# Side-chain replacements in a minibinder against WhiB

The target is the Streptomyces transcriptional regulator WhiB: MSNYTGSVPDTARKTDWRTRAACQDVDPEIFFSALSEETAKAVCRSCPVVEQCLQFALDEDIQFGVYGGLNEDERRSLRRQAVRRQLTTEELTERSRYARQPKEPRTLAWLFEINTIAAFGDHLTWTGPNKAKFQGRTYTPKQVAFLVGRGRPATGILRSTCGTPECVRPEHIADTAERHSMTPEVDAA

The starting minibinder is: MSEEKALKFYKELVEVAGPYYPGPHGHHEASKYFKGFMEKLAKAKDYDKLIKEAIEEYKRELEEAFQ

The predicted pose of the binder on its target:
């Protein structure tokens, strides 16, 4: 008699929702490696039972791998949110749909967007730190705005052109090179 | 039981589970079985015999469950 048997659960039967999973014939190892994580998530996004799978992983407290389109850290975050905010099943499901969406690459434009807010008079106000770090470099808010708006680094000093010194709207900032070109020769006529 | 032997046992359980479960689910189900085994290990005198018996029992249980 075996002392070592775990029960095979009733959900192992042929009518189990897992029989409909898109990962049926996929190499299982892709779900456990950081190098293949995006491939695994793409499989899960095409899966007709992705929401059942995620709920199963949350209920079972699965500690490793991509299940239901989310890695273990993302599932842990989602569980903490559910407890902290007392989410209903419907609210949790909706947050899980957002969490499964492919994330845009974190770019300088993304950093700019999350650290700015619209201000009166068509200006933008910087809401982030005065020294923004991105990919090992440190930028001022105006440097981020200029690089995003022009696609090139500033030449010289960045100054507002709109009368609002703290404004970081790219169209309201000029570097030294642009200010030189904005100072036309006086017409003698 | 050594970490090397425990890892080999777990991998063998994963191989047994693989035909019955999609994608990563075989690993999860095998891990539950492995955990049940480890909880009983302190009573054992002969790990190699018990591991062999556990593999054969897991095969039987999966065959019955997926009939």
């Amino acid at each position: 008699m075996s002392n070592y048997t775990g029960s095979v659960p009733d959900t192992a039967r042929k009518t189990d929702w897992r029989t409909r999973a898109a990962c049926q014939d996929v190499d299982p190892e892709i779900f456990f490696s950081a190098l293949s994580e995006e491939t695994a998530k793409a499989v899960c996004r095409s899966c007709p039972v992705v929401e059942q799978c995620l709920q199963f992983a949350l209920d079972e407290d699965i500690q490793f791998g991509v299940y239901g389109g989310l890695n273990e850290d993302e599932r842990r975050s989602l569980r903490r949110q559910a407890v902290r905010r007392q989410l209903t099943t419907e609210e949790l499901t909706e947050r899980s749909r957002y969490a499964r969406q492919p994330k845009e690459p974190r770019t300088l434009a993304w950093l700019f967007e999350i650290n700015t807010i619209a201000a009166f008079g068509d200006h933008l106000t910087w809401t982030g730190p005065n020294k923004a770090k991105f990919q090992g470099r440190t930028y001022t808010p105006k440097q981020v705005a200029f690089l995003v708006g022009r696609g090139r680094p500033a030449t010289g000093i960045l100054r507002s052109t709109c009368g609002t010194p703290e404004c970081v709207r790219p169209e309201h900032i000029a570097d030294t090179a642009e200010r030189h070109s904005m100072t036309p020769e006086v017409d003698a006529a | 039981m050594s970490e090397e032997k425990a890892l080999k046992f777990y991998k063998e359980l994963v191989e047994v589970a693989g035909p019955y479960y999609p994608g990563p689910h075989g690993h999860h189900e095998a891990s539950k079985y492995f955990k049940g085994f480890m909880e009983k290990l302190a009573k054992a005198k002969d790990y190699d015999k018990l591991i062999k018996e556990a593999i054969e029992e897991y095969k039987r249980e999966l065959e019955e469950a997926f009939q």

Every structure and binding effect described here is a prediction, and none has been measured.

## Step 1: glutamate 29 to tyrosine, alanine 65 to arginine

Giving the binder Tyr29 and Arg65 is predicted to impair binding severely, leaving no reliable pose. Glu29, in the binder's second helix, forms a salt bridge with target Arg18 that neutral tyrosine cannot make. Ala65, in the third helix, only grazes target Val8, Ala12 and Arg13, so arginine may add crowding or repulsion. Either replacement could be responsible, and the starting design remains the current lead.

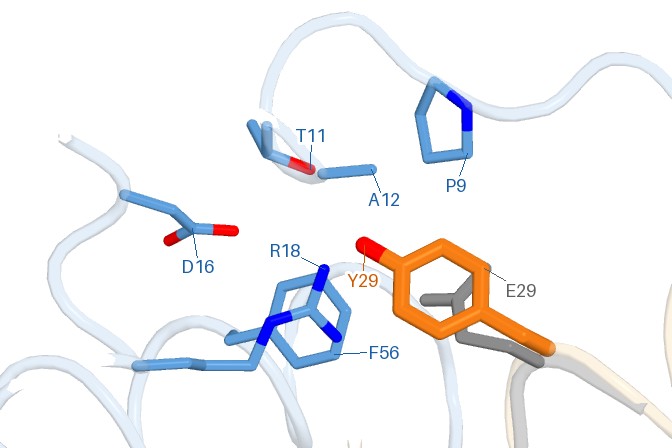
Glutamate 29 to tyrosine, overlaid on the earlier pose near target Asp16, Arg18 and Phe56, with the old side chain gray, the new one orange and target residues blue. The close-ups each come from a single predicted structure, whose polar contacts are dashed; some don't hold up in repeat predictions, and the text doesn't count them.

## Step 2: tyrosine 33 to arginine, glutamate 57 to serine

With Arg33 and Ser57, the binder ranks about level with the current lead, which stays. Its Tyr33 rests against target Thr5 and Gly6, and its Glu57 against Thr5, while neither new residue holds a lasting contact. These contacts with the target's N-terminal loop appear dispensable.

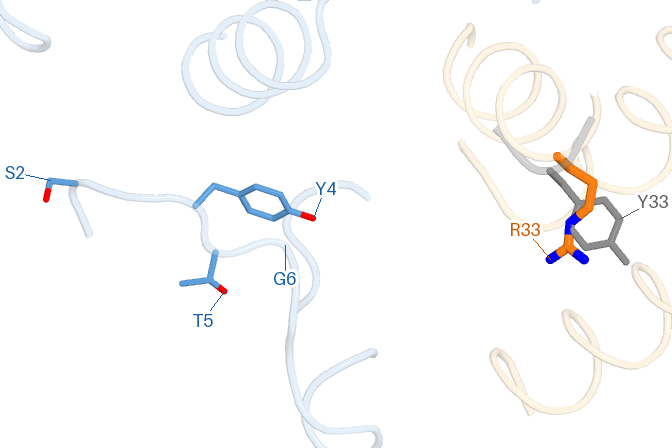
Tyrosine 33 to arginine beside target Tyr4, Thr5 and Gly6.

## Step 3: tyrosine 33 to glutamate

Glutamate at binder position 33 leaves predicted affinity essentially unchanged and is not kept. The packing against target Thr5 and Gly6 again disappears. With either charge tolerated, this second-helix position seems to depend little on its aromatic ring.

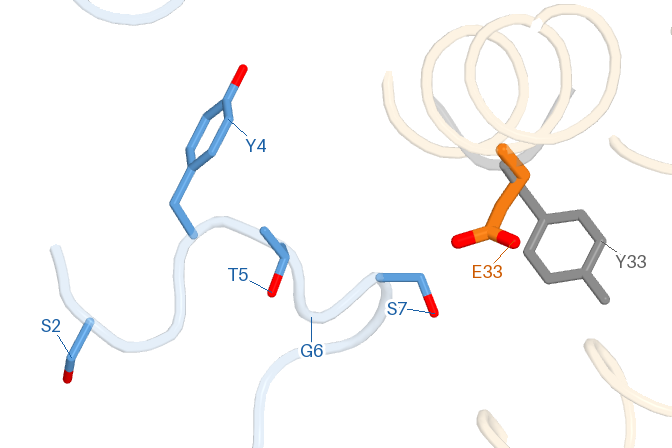
Tyrosine 33 to glutamate near target Tyr4, Thr5, Gly6 and Ser7.

## Step 4: proline 22 to alanine, leucine 62 to phenylalanine

The variant carrying Ala22 and Phe62 ranks lower and is dropped. Pro22, in the loop before the binder's second helix, fits against target Arg18, Ala21, Cys23 and Gln24. Alanine reaches only Cys23 and Gln24, and lacks the ring that stiffens the backbone. Phe62 sits more closely against target Val8 than leucine does. The loop replacement is the likelier cause, though it is not tested alone.

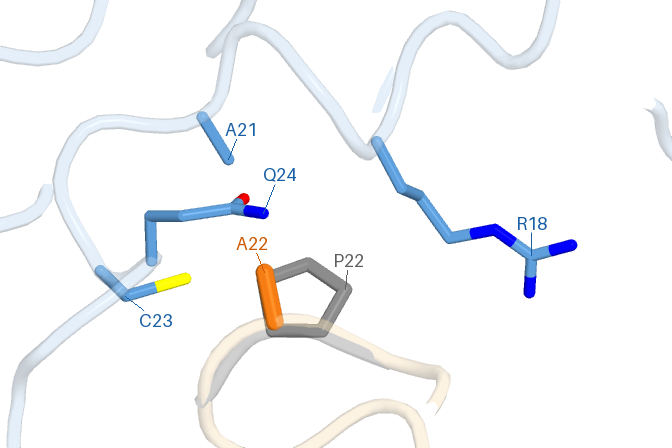
Proline 22 to alanine with target Arg18, Ala21, Cys23 and Gln24.

## Step 5: proline 22 to arginine, glutamate 61 to asparagine

Predicted affinity is far lower with Arg22 and Asn61 in the binder. No dependable pose emerges, and both are discarded. Arginine puts a long, positive side chain where compact proline meets target Arg18, plausibly a poor match in shape and charge. The third-helix Glu61, which hydrogen-bonds to target Thr5, changes too, so the effects cannot be separated.

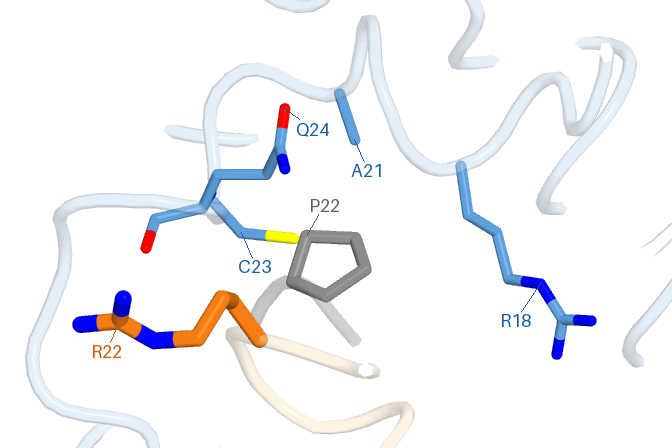
Proline 22 to arginine next to target Arg18, Ala21, Cys23 and Gln24.

## Step 6: glutamate 57 to leucine, tyrosine 58 to phenylalanine

Placing Leu57 and Phe58 in the binder's third helix makes little difference to predicted binding, so the current lead holds. Leucine lies against target Thr5 as glutamate does, suggesting that this contact needs no charge. Phenylalanine gives up tyrosine's faint touch on target Val8 at no evident cost.

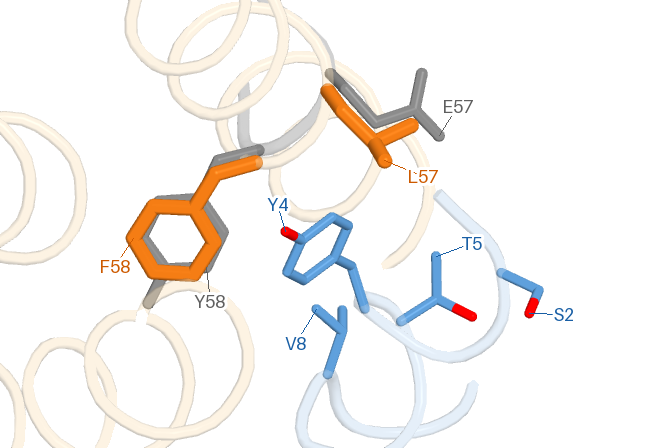
Glutamate 57 to leucine and tyrosine 58 to phenylalanine near target Tyr4, Thr5 and Val8.

## Step 7: histidine 25 to valine

Valine at binder position 25 is predicted to impair binding drastically and is rejected. His25, early in the second helix, nestles among target Trp17, Arg18, Phe56 and Tyr67. A flat ring suits these aromatic and arginine side chains, and short, branched valine probably cannot fill the space. This replacement alone is enough to leave the model without a settled pose.

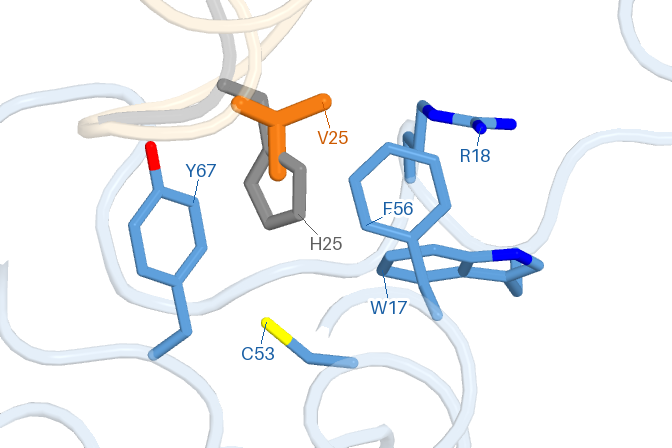
Histidine 25 to valine among target Trp17, Arg18, Phe56 and Tyr67.

## Step 8: serine 31 to phenylalanine, glutamate 61 to leucine

Together, Phe31 and Leu61 are predicted to improve binding, and this design becomes the current lead. Binder position 31 has no persistent target contact before or after. Leu61 trades glutamate's hydrogen bond to target Thr5 for packing against Pro9, a natural nonpolar partner. Target Asp10 also forms a salt bridge with binder Lys32, while coming close to the like-charged binder Glu29. The Pro9 contact may explain the gain, but Phe31 could contribute indirectly.

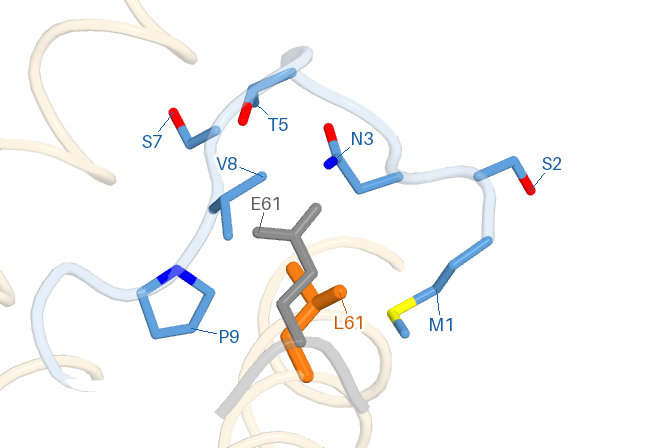
Glutamate 61 to leucine alongside target Thr5, Ser7, Val8 and Pro9.

## Step 9: proline 24 to leucine, leucine 61 to tyrosine

A binder with Leu24 and Tyr61 ranks far lower, has no convincing pose and is set aside. Pro24 starts the second helix, tucking against target Phe31, Phe32 and Tyr67, with a backbone hydrogen bond to Tyr67. Leucine is also nonpolar but may lack the shape for this aromatic patch. The larger Tyr61 could also upset the contact with target Pro9.

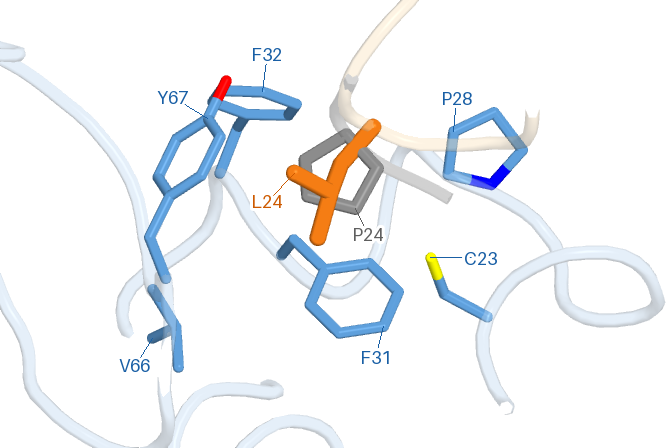
Proline 24 to leucine facing target Phe31, Phe32 and Tyr67.

## Step 10: glycine 23 to tyrosine, histidine 28 to tyrosine

Tyrosines at binder positions 23 and 28 lower predicted affinity sharply, and neither is retained. The loop residue Gly23 hydrogen-bonds to target Cys23, backbone to backbone, an approach that a bulky side chain might obstruct. His28 lies against target Phe56, Glu60, Ile62 and Tyr67 and hydrogen-bonds to Glu60, a fit tyrosine may be too long to reproduce. With no trustworthy pose, both explanations remain open.

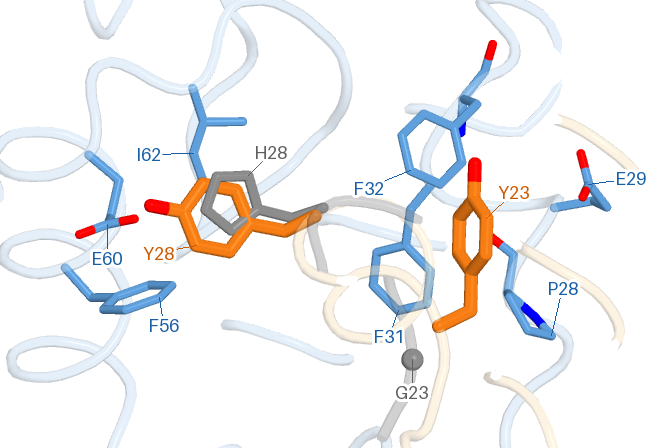
Histidine 28 to tyrosine and glycine 23 to tyrosine, overlaid on the earlier pose near target Phe31, Phe32, Phe56, Glu60 and Ile62.

## Step 11: proline 22 to threonine, leucine 62 to glutamine

The pairing of Thr22 and Gln62 ranks far below the current lead and is dropped, with its pose unresolved. The binder loses the proline ring beside target Arg18 and Ala21, and polar glutamine displaces a leucine that now contacts target Pro9. Every variant lacking Pro22 fares worse, which suggests its shape matters, although each carries another replacement.

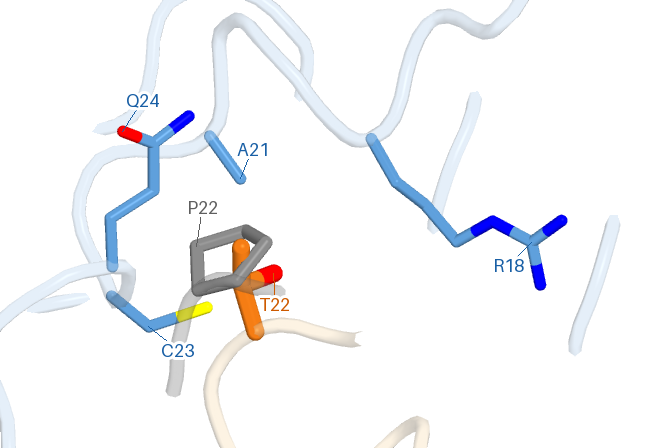
Proline 22 to threonine beside target Arg18, Ala21, Cys23 and Gln24.

## Step 12: glycine 36 to tyrosine

Tyrosine at binder position 36 leaves the ranking about the same and is not adopted. Where this second-helix glycine only brushes target Thr5, tyrosine lies along Ser7, Val8 and Pro9 and hydrogen-bonds to the Ser7 backbone. However, the pose shifts, and target Asp10 loses both its salt bridge with binder Lys32 and its contact with binder Glu29. The gains and losses may cancel.

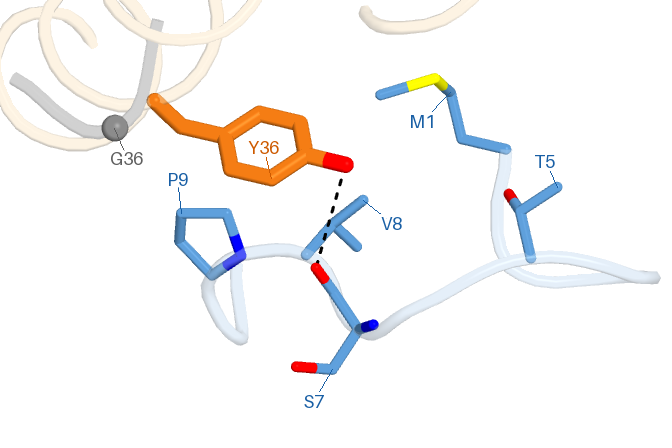
Glycine 36 to tyrosine with target Thr5, Ser7, Val8 and Pro9.

## Step 13: proline 24 to lysine, tyrosine 33 to histidine

Introducing Lys24 and His33 is predicted to impair binding heavily. No clear pose forms, and the current lead stands. Binder Tyr33 touches target Thr5, but its earlier replacements are tolerated, so suspicion falls on position 24. Like leucine, lysine lacks the compact, rigid ring that seems to suit target Phe31, Phe32 and Tyr67, and it adds a charge there.

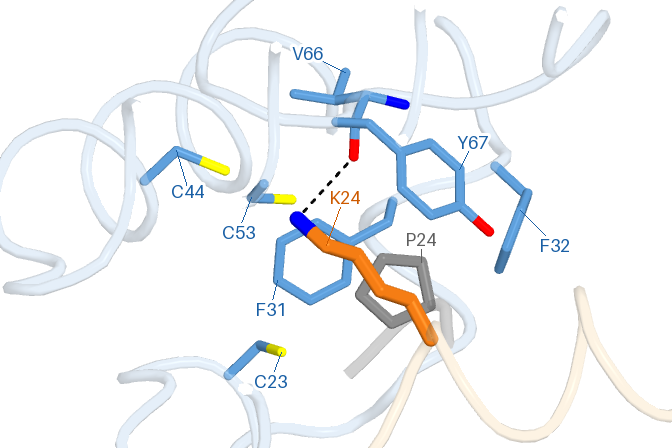
Proline 24 to lysine near target Phe31, Phe32, Val66 and Tyr67.

## Step 14: tyrosine 21 to serine, histidine 28 to isoleucine

With Ser21 and Ile28 in the binder, predicted affinity is much lower and the pose is uncertain, so both are discarded. Serine is probably too small to cover target Arg18 as the loop's Tyr21 does. Isoleucine could suit target Phe56 and Ile62, but its side chain cannot make histidine's hydrogen bond to Glu60. Either loss could account for the drop.

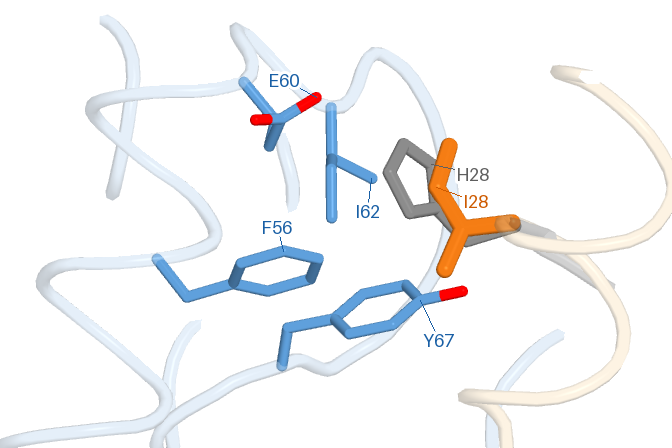
Histidine 28 to isoleucine against target Phe56, Glu60, Ile62 and Tyr67.

## Step 15: leucine 50 to alanine

Alanine at binder position 50 ranks higher and enters the current lead. This third-helix site touches target Tyr4 with either side chain. Elsewhere, binder Glu57 loses its contact with target Asn3 and its hydrogen bond to the Tyr4 backbone, and binder Arg60 loses one to the Ser2 backbone. A smaller residue might let the target's N-terminus settle more comfortably, but the contacts do not explain the gain.

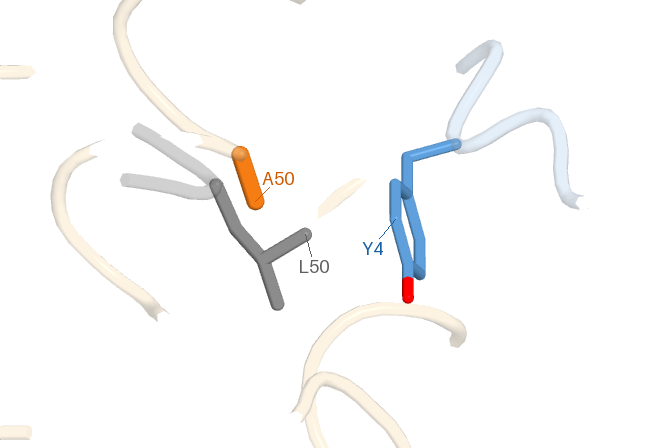
Leucine 50 to alanine beside target Tyr4.

## Step 16: leucine 41 to threonine, lysine 59 to arginine

Predicted affinity is higher with Thr41 and Arg59, and both are kept. Neither binder position, 41 in a loop or 59 in the third helix, has a stable target contact before or after. However, binder Tyr33 gains packing against target Tyr4, and binder Phe37 gains a backbone hydrogen bond to it. The benefit is presumably indirect and cannot be assigned to either replacement alone.

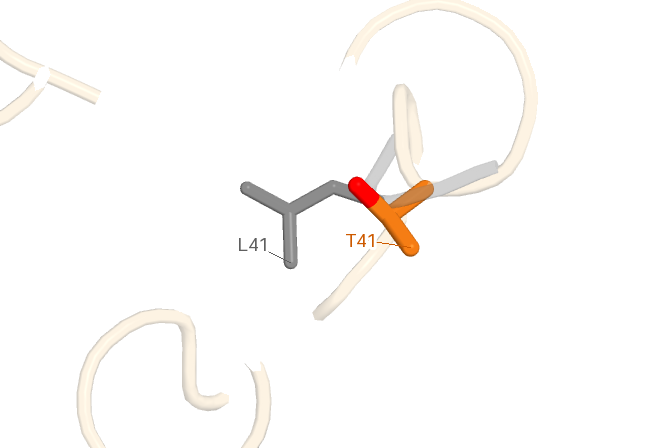
Leucine 41 to threonine, with no target residue near enough to be shown.

## The resulting design

The best design carries Phe31, Thr41, Ala50, Arg59 and Leu61. It ranks far higher than the start, and its interface is predicted with confidence.

Its sequence is: MSEEKALKFYKELVEVAGPYYPGPHGHHEAFKYFKGFMEKTAKAKDYDKAIKEAIEEYRRLLEEAFQ

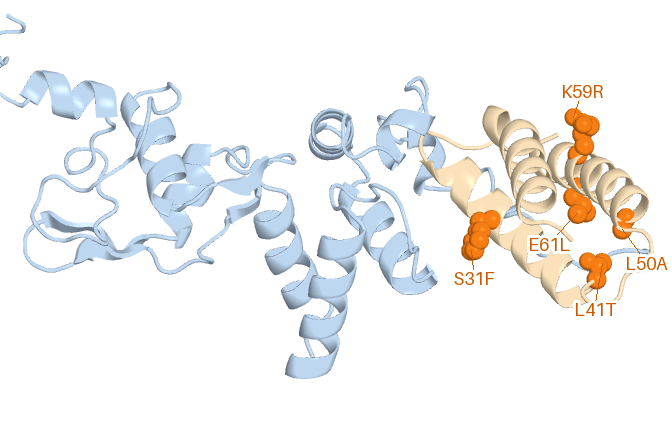
The whole final complex, with the target pale blue, the binder pale orange and side chains that differ from the start shown as orange spheres.

## What the predictions favor against WhiB

The predictions favor preserving the binder's loop and the beginning of its second helix. The clearest case is the His25 ring among target Trp17, Arg18, Phe56 and Tyr67. Paired replacements also point to compact prolines at 22 and 24, glycine at 23 for the backbone bond to target Cys23, and His28 to combine packing with a hydrogen bond to target Glu60. Target Arg18 appears to want an aromatic neighbor at 21 and an acid at 29. Binder His27 and Lys32 complement target Glu29 and Glu60, respectively, though neither is varied.

The target's N-terminal loop appears more forgiving. The best model has leucines at binder positions 61 and 62 against target Pro9, a small residue at 50, and Tyr33, Phe37 and Lys40 around target Tyr4. Positions 33, 36, 57 and 58 tolerate the replacements tried without gaining from them.

The predictions argue against swapping the central prolines or histidines, adding bulk at 23, or removing the charge at 29. The modelled gains come from outside that core, sometimes through residues that make no steady contact with the target.